# Designing a minibinder against Ring finger protein 212B

The surface our binder covers is a mostly helical stretch of Ring finger protein 212B from Syngnathidae, rich in hydrophobic side chains. The binder has 67 residues and three helices.

Target sequence: MEWFHCNKCFLRTGSKFAVSSCGHICCEACIKPQCVICGTSCSYLPITDKMKIQERVFFMDPMKLFQSRLEHITQSQIADFQRTQMQRATAYFKHKSVELEKRLKEVTQQSYQIAELKRENADLKSRNMELKQEMAELKKPLSQRRGSPGQFQTNSVQRISLPVAVASP

Starting binder: SRAERIRREAERVKAELKRAVRRAMRRGENPVENPEVKRLMRRYVDLIMALPGVSQFEKHQILLAFQ

Co-folded model of the target and the binder:
Amino acid sequence: MEWFHCNKCFLRTGSKFAVSSCGHICCEACIKPQCVICGTSCSYLPITDKMKIQERVFFMDPMKLFQSRLEHITQSQIADFQRTQMQRATAYFKHKSVELEKRLKEVTQQSYQIAELKRENADLKSRNMELKQEMAELKKPLSQRRGSPGQFQTNSVQRISLPVAVASP
Amino acid sequence: SRAERIRREAERVKAELKRAVRRAMRRGENPVENPEVKRLMRRYVDLIMALPGVSQFEKHQILLAFQ
Repeated sequence: MEWFHCNKCFLRTGSKFAVSSCGHICCEACIKPQCVICGTSCSYLPITDKMKIQERVFFMDPMKLFQSRLEHITQSQIADFQRTQMQRATAYFKHKSVELEKRLKEVTQQSYQIAELKRENADLKSRNMELKQEMAELKKPLSQRRGSPGQFQTNSVQRISLPVAVASP
Repeated sequence: SRAERIRREAERVKAELKRAVRRAMRRGENPVENPEVKRLMRRYVDLIMALPGVSQFEKHQILLAFQ
């Protein structure tokens, strides 16, 4: 049903419509060489989607035109809202990604530091064991020491304290 | 004047229509299918089409300028 009507019979549907050169809208049944409303000799322009825009604007349904505008506005508002939500999520996850990369580097560096400290700890433990063995060997009486020069086994040990002034070259 | 009264009422209906559209969108509805929005759209169109001394082209431009 059209929002306009035939100006003679007031029909709004069931026909094609045309506008006369004298400015009257007519249905197919009312189209005549002389306008049935005013009697003026006239020509007719069909009211169709193929009309030039300047002519078509007079016959566009105002309610459909406004509904299309309102739908466009609401879709734009929906898109703007969705874009803003996506931008906020992107910014958050970019920030979290940077934080996680930084933390990964820190943990990796700590892992290398732990491995280094473990090697140092093992070396120190080994050195402590060597020193303990050396101390235990020096506390033995001379007759019990392994690899002692001279194979004289005597039960008496004289300690000779020599003040040794060693000339440094 | 009659033109001034129509313009004032159209601005009132326009504001009311914007509020109804926002309410429908908050409920996840298509605003143009909402009965209150349809009523206000019809009212607004009728007021703009009733403006005296305004061409049909200008009336359509007013409807297209709705924000």

All structures and outcomes here are computed rather than measured. Each variant is made from the baseline, the best design so far, and compared with it. Replacements are always in the binder, and target residues are marked as such.

## The hydrophobic face and its rim

Problem: If we introduce V32I/L63A/L64N, should we expect the binder to improve?

Solution: No, expect a steep decline. The complex is no longer modelled with confidence. In the baseline, loop residue V32 touches target Q67, L70 and E71, while helix 3 lays L63 on target P62, L65 and F66, and L64 on target L65. Trading both leucines for small or polar residues plausibly strips this hydrophobic cover, though isoleucine may contribute.

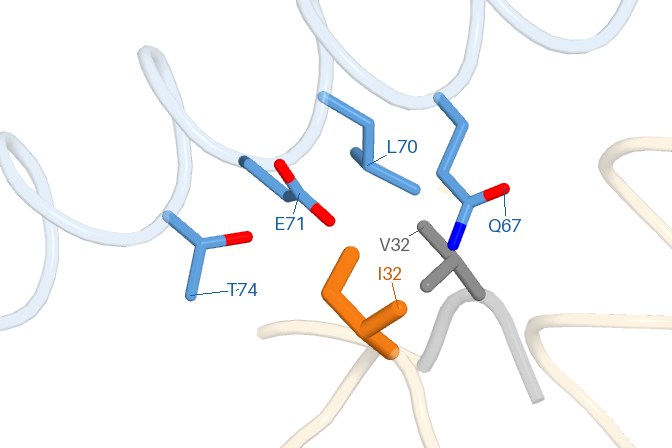
V32I beside target Q67, L70, E71 and T74, with the old side chain gray, the new one orange and target residues blue. In every panel, a dashed line is a polar contact in that particular model; a bond that most other predictions lack is treated as absent in the text.

Problem: What is the verdict on M49I/Q56H: tighter, looser or the same?

Solution: The same, by prediction. Isoleucine keeps methionine's contact with target P62 in helix 2. In helix 3, position 56 moves from target F58 to W3 and F59, and binder H60 switches a backbone hydrogen bond from target V57 to F58. Gains and losses seem to balance.

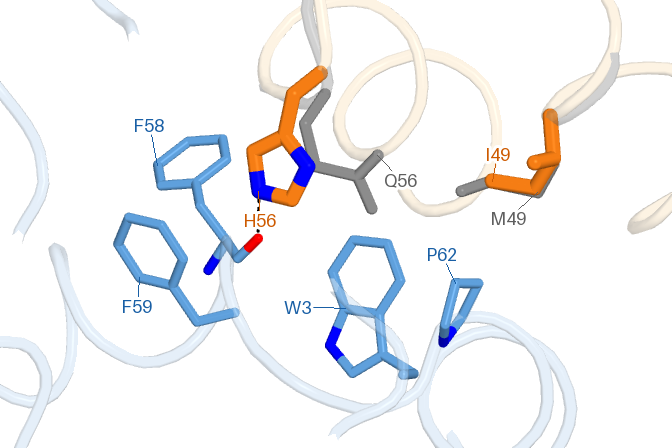
Q56H and M49I near target W3, F58, F59 and P62, with the old binder laid onto the new pose.

Problem: True or false: N30Y, in the loop after helix 1, would outperform the baseline.

Solution: False, a tie is predicted. Asparagine has no lasting target contact, and tyrosine only grazes target E71 and Q75, probably burying too little surface to matter.

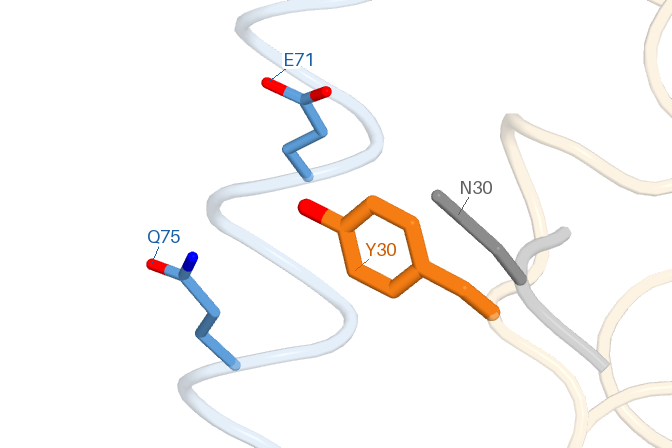
N30Y near target E71 and Q75.

Problem: Should we expect L17A/Q56R to improve the binder?

Solution: No, expect a large decline, with no reliable placement on the target. Alanine probably cannot reach target F66 from helix 1 as L17 does, and arginine brings a charge where Q56 meets target F58. Either could be responsible.

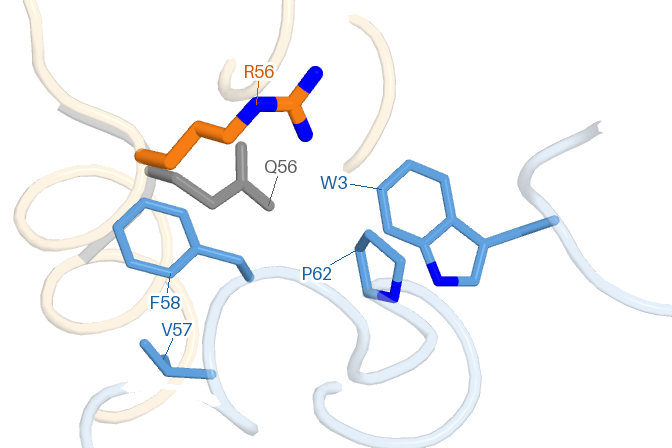
Q56R near target W3, V57, F58 and P62, with the variant laid onto the earlier pose.

Problem: Does P31V/V32Y/F66L bind more tightly, more loosely or the same?

Solution: Far more loosely, in the prediction, and its position becomes uncertain. Baseline P31 rests on target T74, V32 beside target L70, and binder F66 on target F66 and I73. The variant removes a rigid proline, enlarges its neighbor and loses an aromatic ring, and we cannot separate these effects.

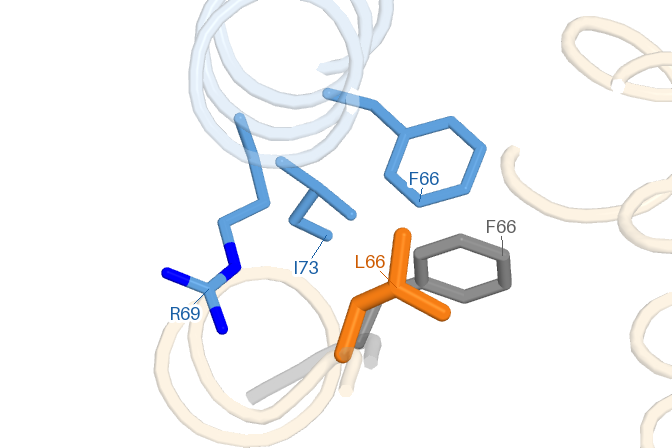
Binder F66L near target F66, R69 and I73, with the variant laid onto the earlier pose.

Problem: True or false: R12E, in helix 1, would beat the baseline.

Solution: False, they are expected to tie. Neither side chain holds a contact with the target, which likely explains why reversing the charge matters so little.

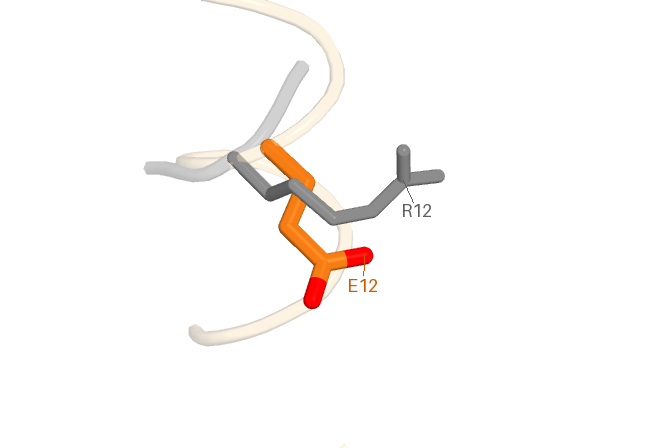
Binder R12E, with no target residue close enough to draw.

Problem: Would L17Y/L64E be an improvement?

Solution: No, expect a severe decline and no trustworthy model of the complex. Tyrosine may crowd target F66, where L17 fits, and glutamate puts a charge where L64 covers the hydrophobic target L65. Both are plausible causes.

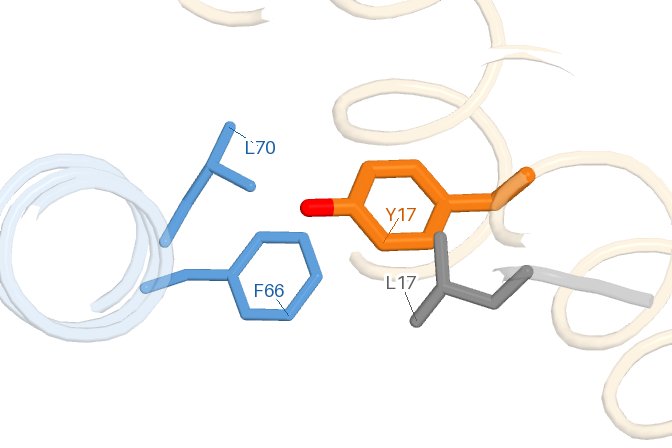
L17Y beside target F66 and L70.

## Helices 2 and 3

Problem: What is the verdict on R42Q/H60Y: tighter, looser or the same?

Solution: Tighter, by prediction, and this becomes the baseline. Glutamine touches target M63 as arginine did. Tyrosine keeps histidine's contacts with target V57 and L65 and its hydrogen bond to the target M60 backbone, gives up the bond to V57, and adds packing on F58 and P62. Binder Q56 now hydrogen-bonds to the backbones of target W3 and F58. The larger ring may suit this hydrophobic patch, but neither replacement is tested alone.

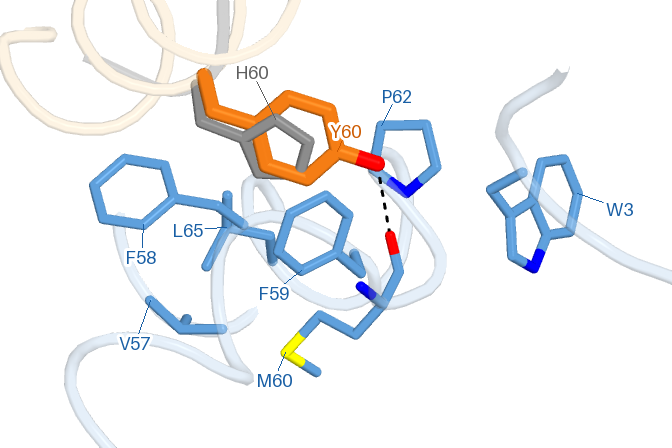
H60Y among target V57, F58, M60, P62 and L65, with the old binder laid onto the new pose.

Problem: True or false: Q56H alone would outperform this baseline.

Solution: True, it is predicted to, and we carry it forward. Histidine retains glutamine's contact with target I25 and its hydrogen bond to the F58 backbone, trading the bond to target W3 for packing on F4. A ring that can both pack and hydrogen-bond seems to suit this aromatic corner. Its earlier tie came alongside M49I and before R42Q/H60Y, so context apparently matters.

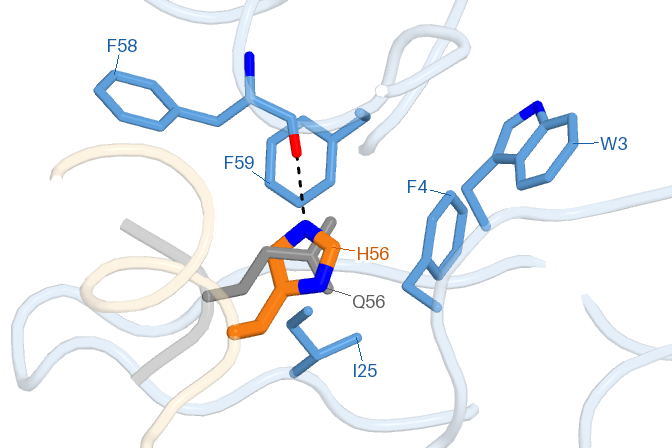
Q56H among target W3, F4, I25, F58 and F59.

## The loops and helix ends

Problem: Should we expect N30Y to help now?

Solution: No, expect no meaningful change. Tyrosine now reaches target I78, which asparagine does not, but this peripheral contact appears to add little.

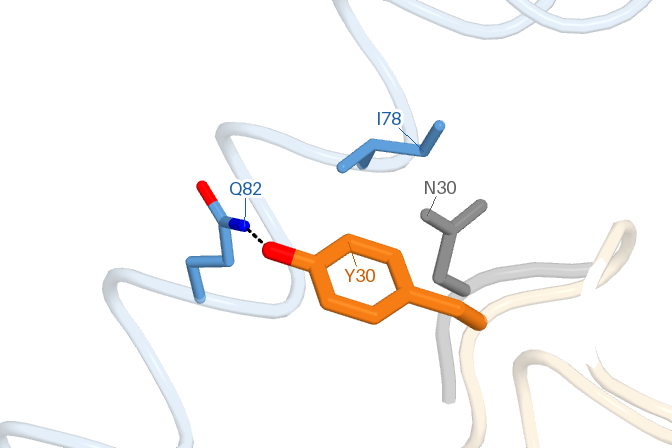
N30Y near target I78 and Q82.

Problem: Is R2E/N30Y/F66Y tighter, looser or the same?

Solution: The same, as modelled. Position 2 stays clear of the target, Y30 again meets target I78, and binder L17 gains target L70. Like phenylalanine, Y66 lies against target F66, L70 and I73, with its backbone hydrogen-bonded to target R69. The added hydroxyl seems tolerated.

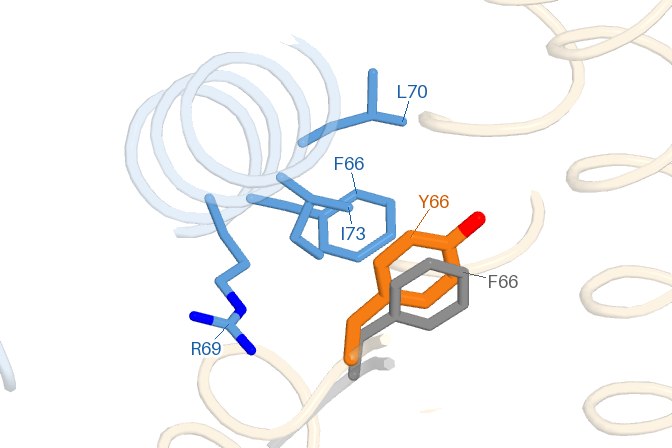
Binder F66Y beside target F66, R69, L70 and I73.

Problem: True or false: N30Y/M49I would surpass the baseline.

Solution: False, the prediction is a tie. Y30 touches target I78, and I49 takes over methionine's place on target P62, apparently an even exchange of hydrophobic side chains.

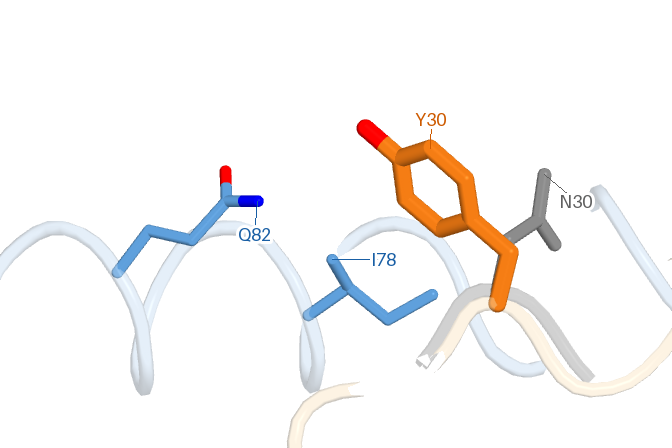
N30Y with target I78 and Q82 nearby.

## Across the helical bundle

Problem: If we introduce M49I/Q61N/L64V, should the binder improve?

Solution: Yes, improvement is expected, and this becomes the baseline. I49 touches target W3 as well as P62, and binder H56 also gains W3. Yet N61 loses target F58, and V64 loses F58 and L65, keeping only its backbone hydrogen bond to target R69. Binder Y60 loses target P62 and its bond to M60. Shorter side chains may let the binder settle toward W3, but the contacts do not clearly explain the gain.

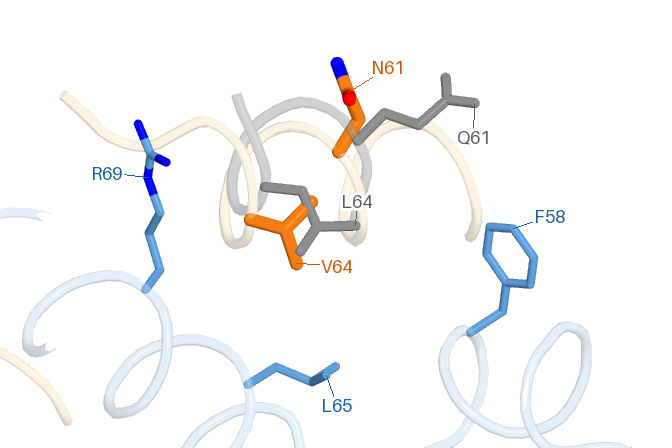
L64V and Q61N near target F58, L65 and R69.

Problem: What is the verdict on Y44L/H56S/Q67L?

Solution: Much looser, by prediction, with no dependable binding position. Serine is probably too small to replace H56 against target W3, F4, I25 and F59, and Y44L removes a helix 2 ring from target F66. Binder Q67, at the chain's end, only brushes target R69 and I73. The lost rings are the likelier causes, though neither is isolated.

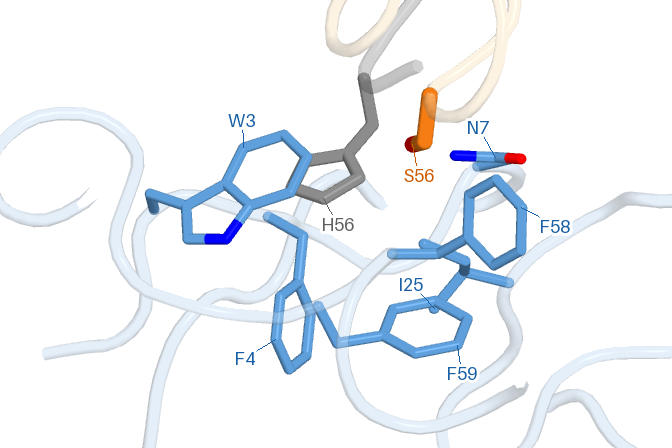
H56S near target W3, F4, I25, F58 and F59.

Problem: True or false: P31L would outperform the baseline.

Solution: False, it is predicted to fall far short, and the model no longer places it confidently. This single replacement removes the proline resting on target T74. Proline restricts the backbone, so it probably shapes the loop for this contact, consistent with the earlier decline involving P31V.

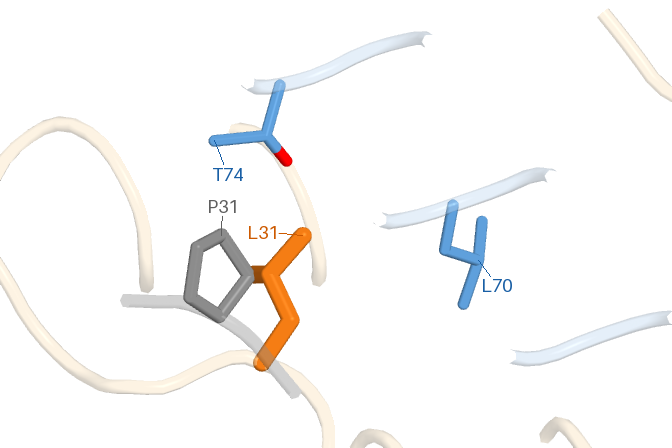
P31L near target L70 and T74.

Problem: Should we expect improvement from R22E/H56I/Y60N?

Solution: No, expect a decline. Position 22 in helix 1 has no stable target contact either way. I56 keeps target W3 and touches G23 and F58, but loses F4, I25, F59 and histidine's hydrogen bond. N60 bonds to the target F58 backbone but gives up tyrosine's packing on V57 and L65. Binder F57 leaves target V19 and F59. New contacts around target G23 and H24 apparently cannot replace the two rings.

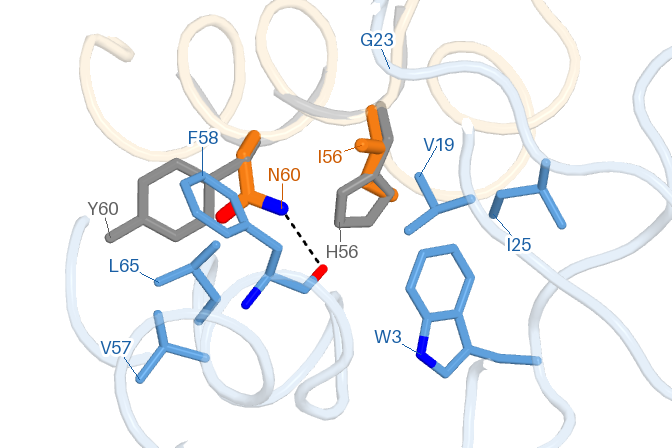
H56I and Y60N near target W3, G23, I25, V57, F58 and L65, with the old binder laid onto the new pose.

Problem: Is R7M tighter, looser or the same?

Solution: The same, by prediction. Neither arginine nor methionine engages the target from this early part of helix 1, so the extra hydrophobic surface presumably has no partner.

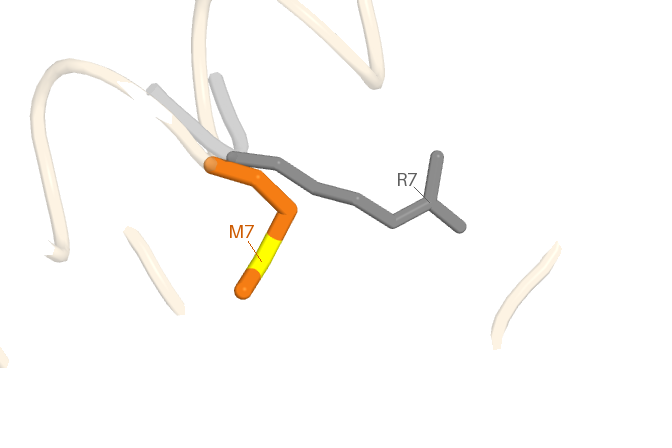
R7M, with no target residue near enough to show.

Problem: True or false: M25S/Q42I/L63F would beat the baseline.

Solution: False, it is expected to do far worse, leaving the complex uncertain. Serine likely cannot span target T74, Q77 and I78 as M25 does from helix 1. Phenylalanine may overfill L63's place against target P62 and F66, and isoleucine adds branching beside target M63. Any of these could contribute.

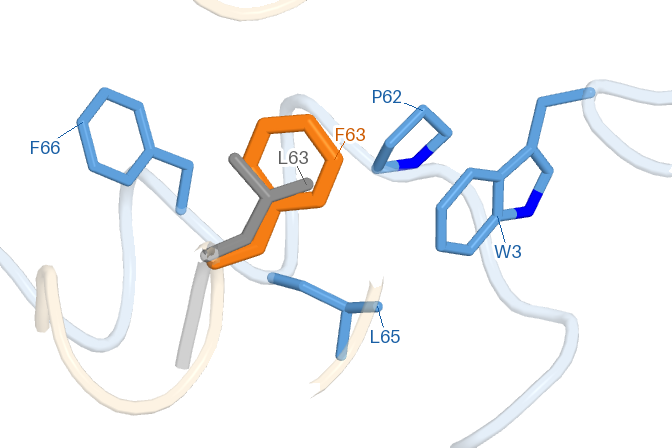
L63F near target W3, P62, L65 and F66, with the variant laid onto the earlier pose.

## What this target wants

The best design carries R42Q/M49I/Q56H/H60Y/Q61N/L64V. It is predicted to bind far better than the start, with a confidently modelled interface.

Final binder: SRAERIRREAERVKAELKRAVRRAMRRGENPVENPEVKRLMQRYVDLIIALPGVSHFEKYNILVAFQ

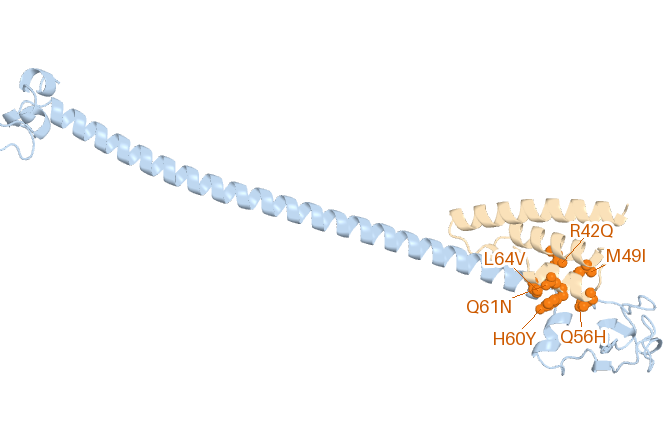
The final complex, with the target pale blue, the binder pale orange and the side chains that differ from the start as orange spheres.

The predictions favor continuous hydrophobic cover along the target helix. Binder L17, M41, Y44, V45, L63 and F66 surround target F66, while V21, V32 and M25 extend the cover over target L70, T74 and I78. They favor proline at binder 31, phenylalanine or tyrosine at 66, and backbone hydrogen bonds from 64 and 66 to target R69.

At the other end, they favor rings: histidine at binder 56 against target W3, F4, I25 and F59, with a hydrogen bond to the F58 backbone, and tyrosine at 60 over target V57, F58 and L65. Isoleucine at 49 and valine at 64 are favored as part of a combination with N61.

They argue against replacing P31. More tentatively, because these replacements come in groups, they disfavor much smaller or bulkier residues at 17 and 63, serine at 25, polar or charged residues at 64, and losing the rings at 44, 56, 60 or 66. The replacements tried at 2, 7, 12 and 30 bring no predicted gain.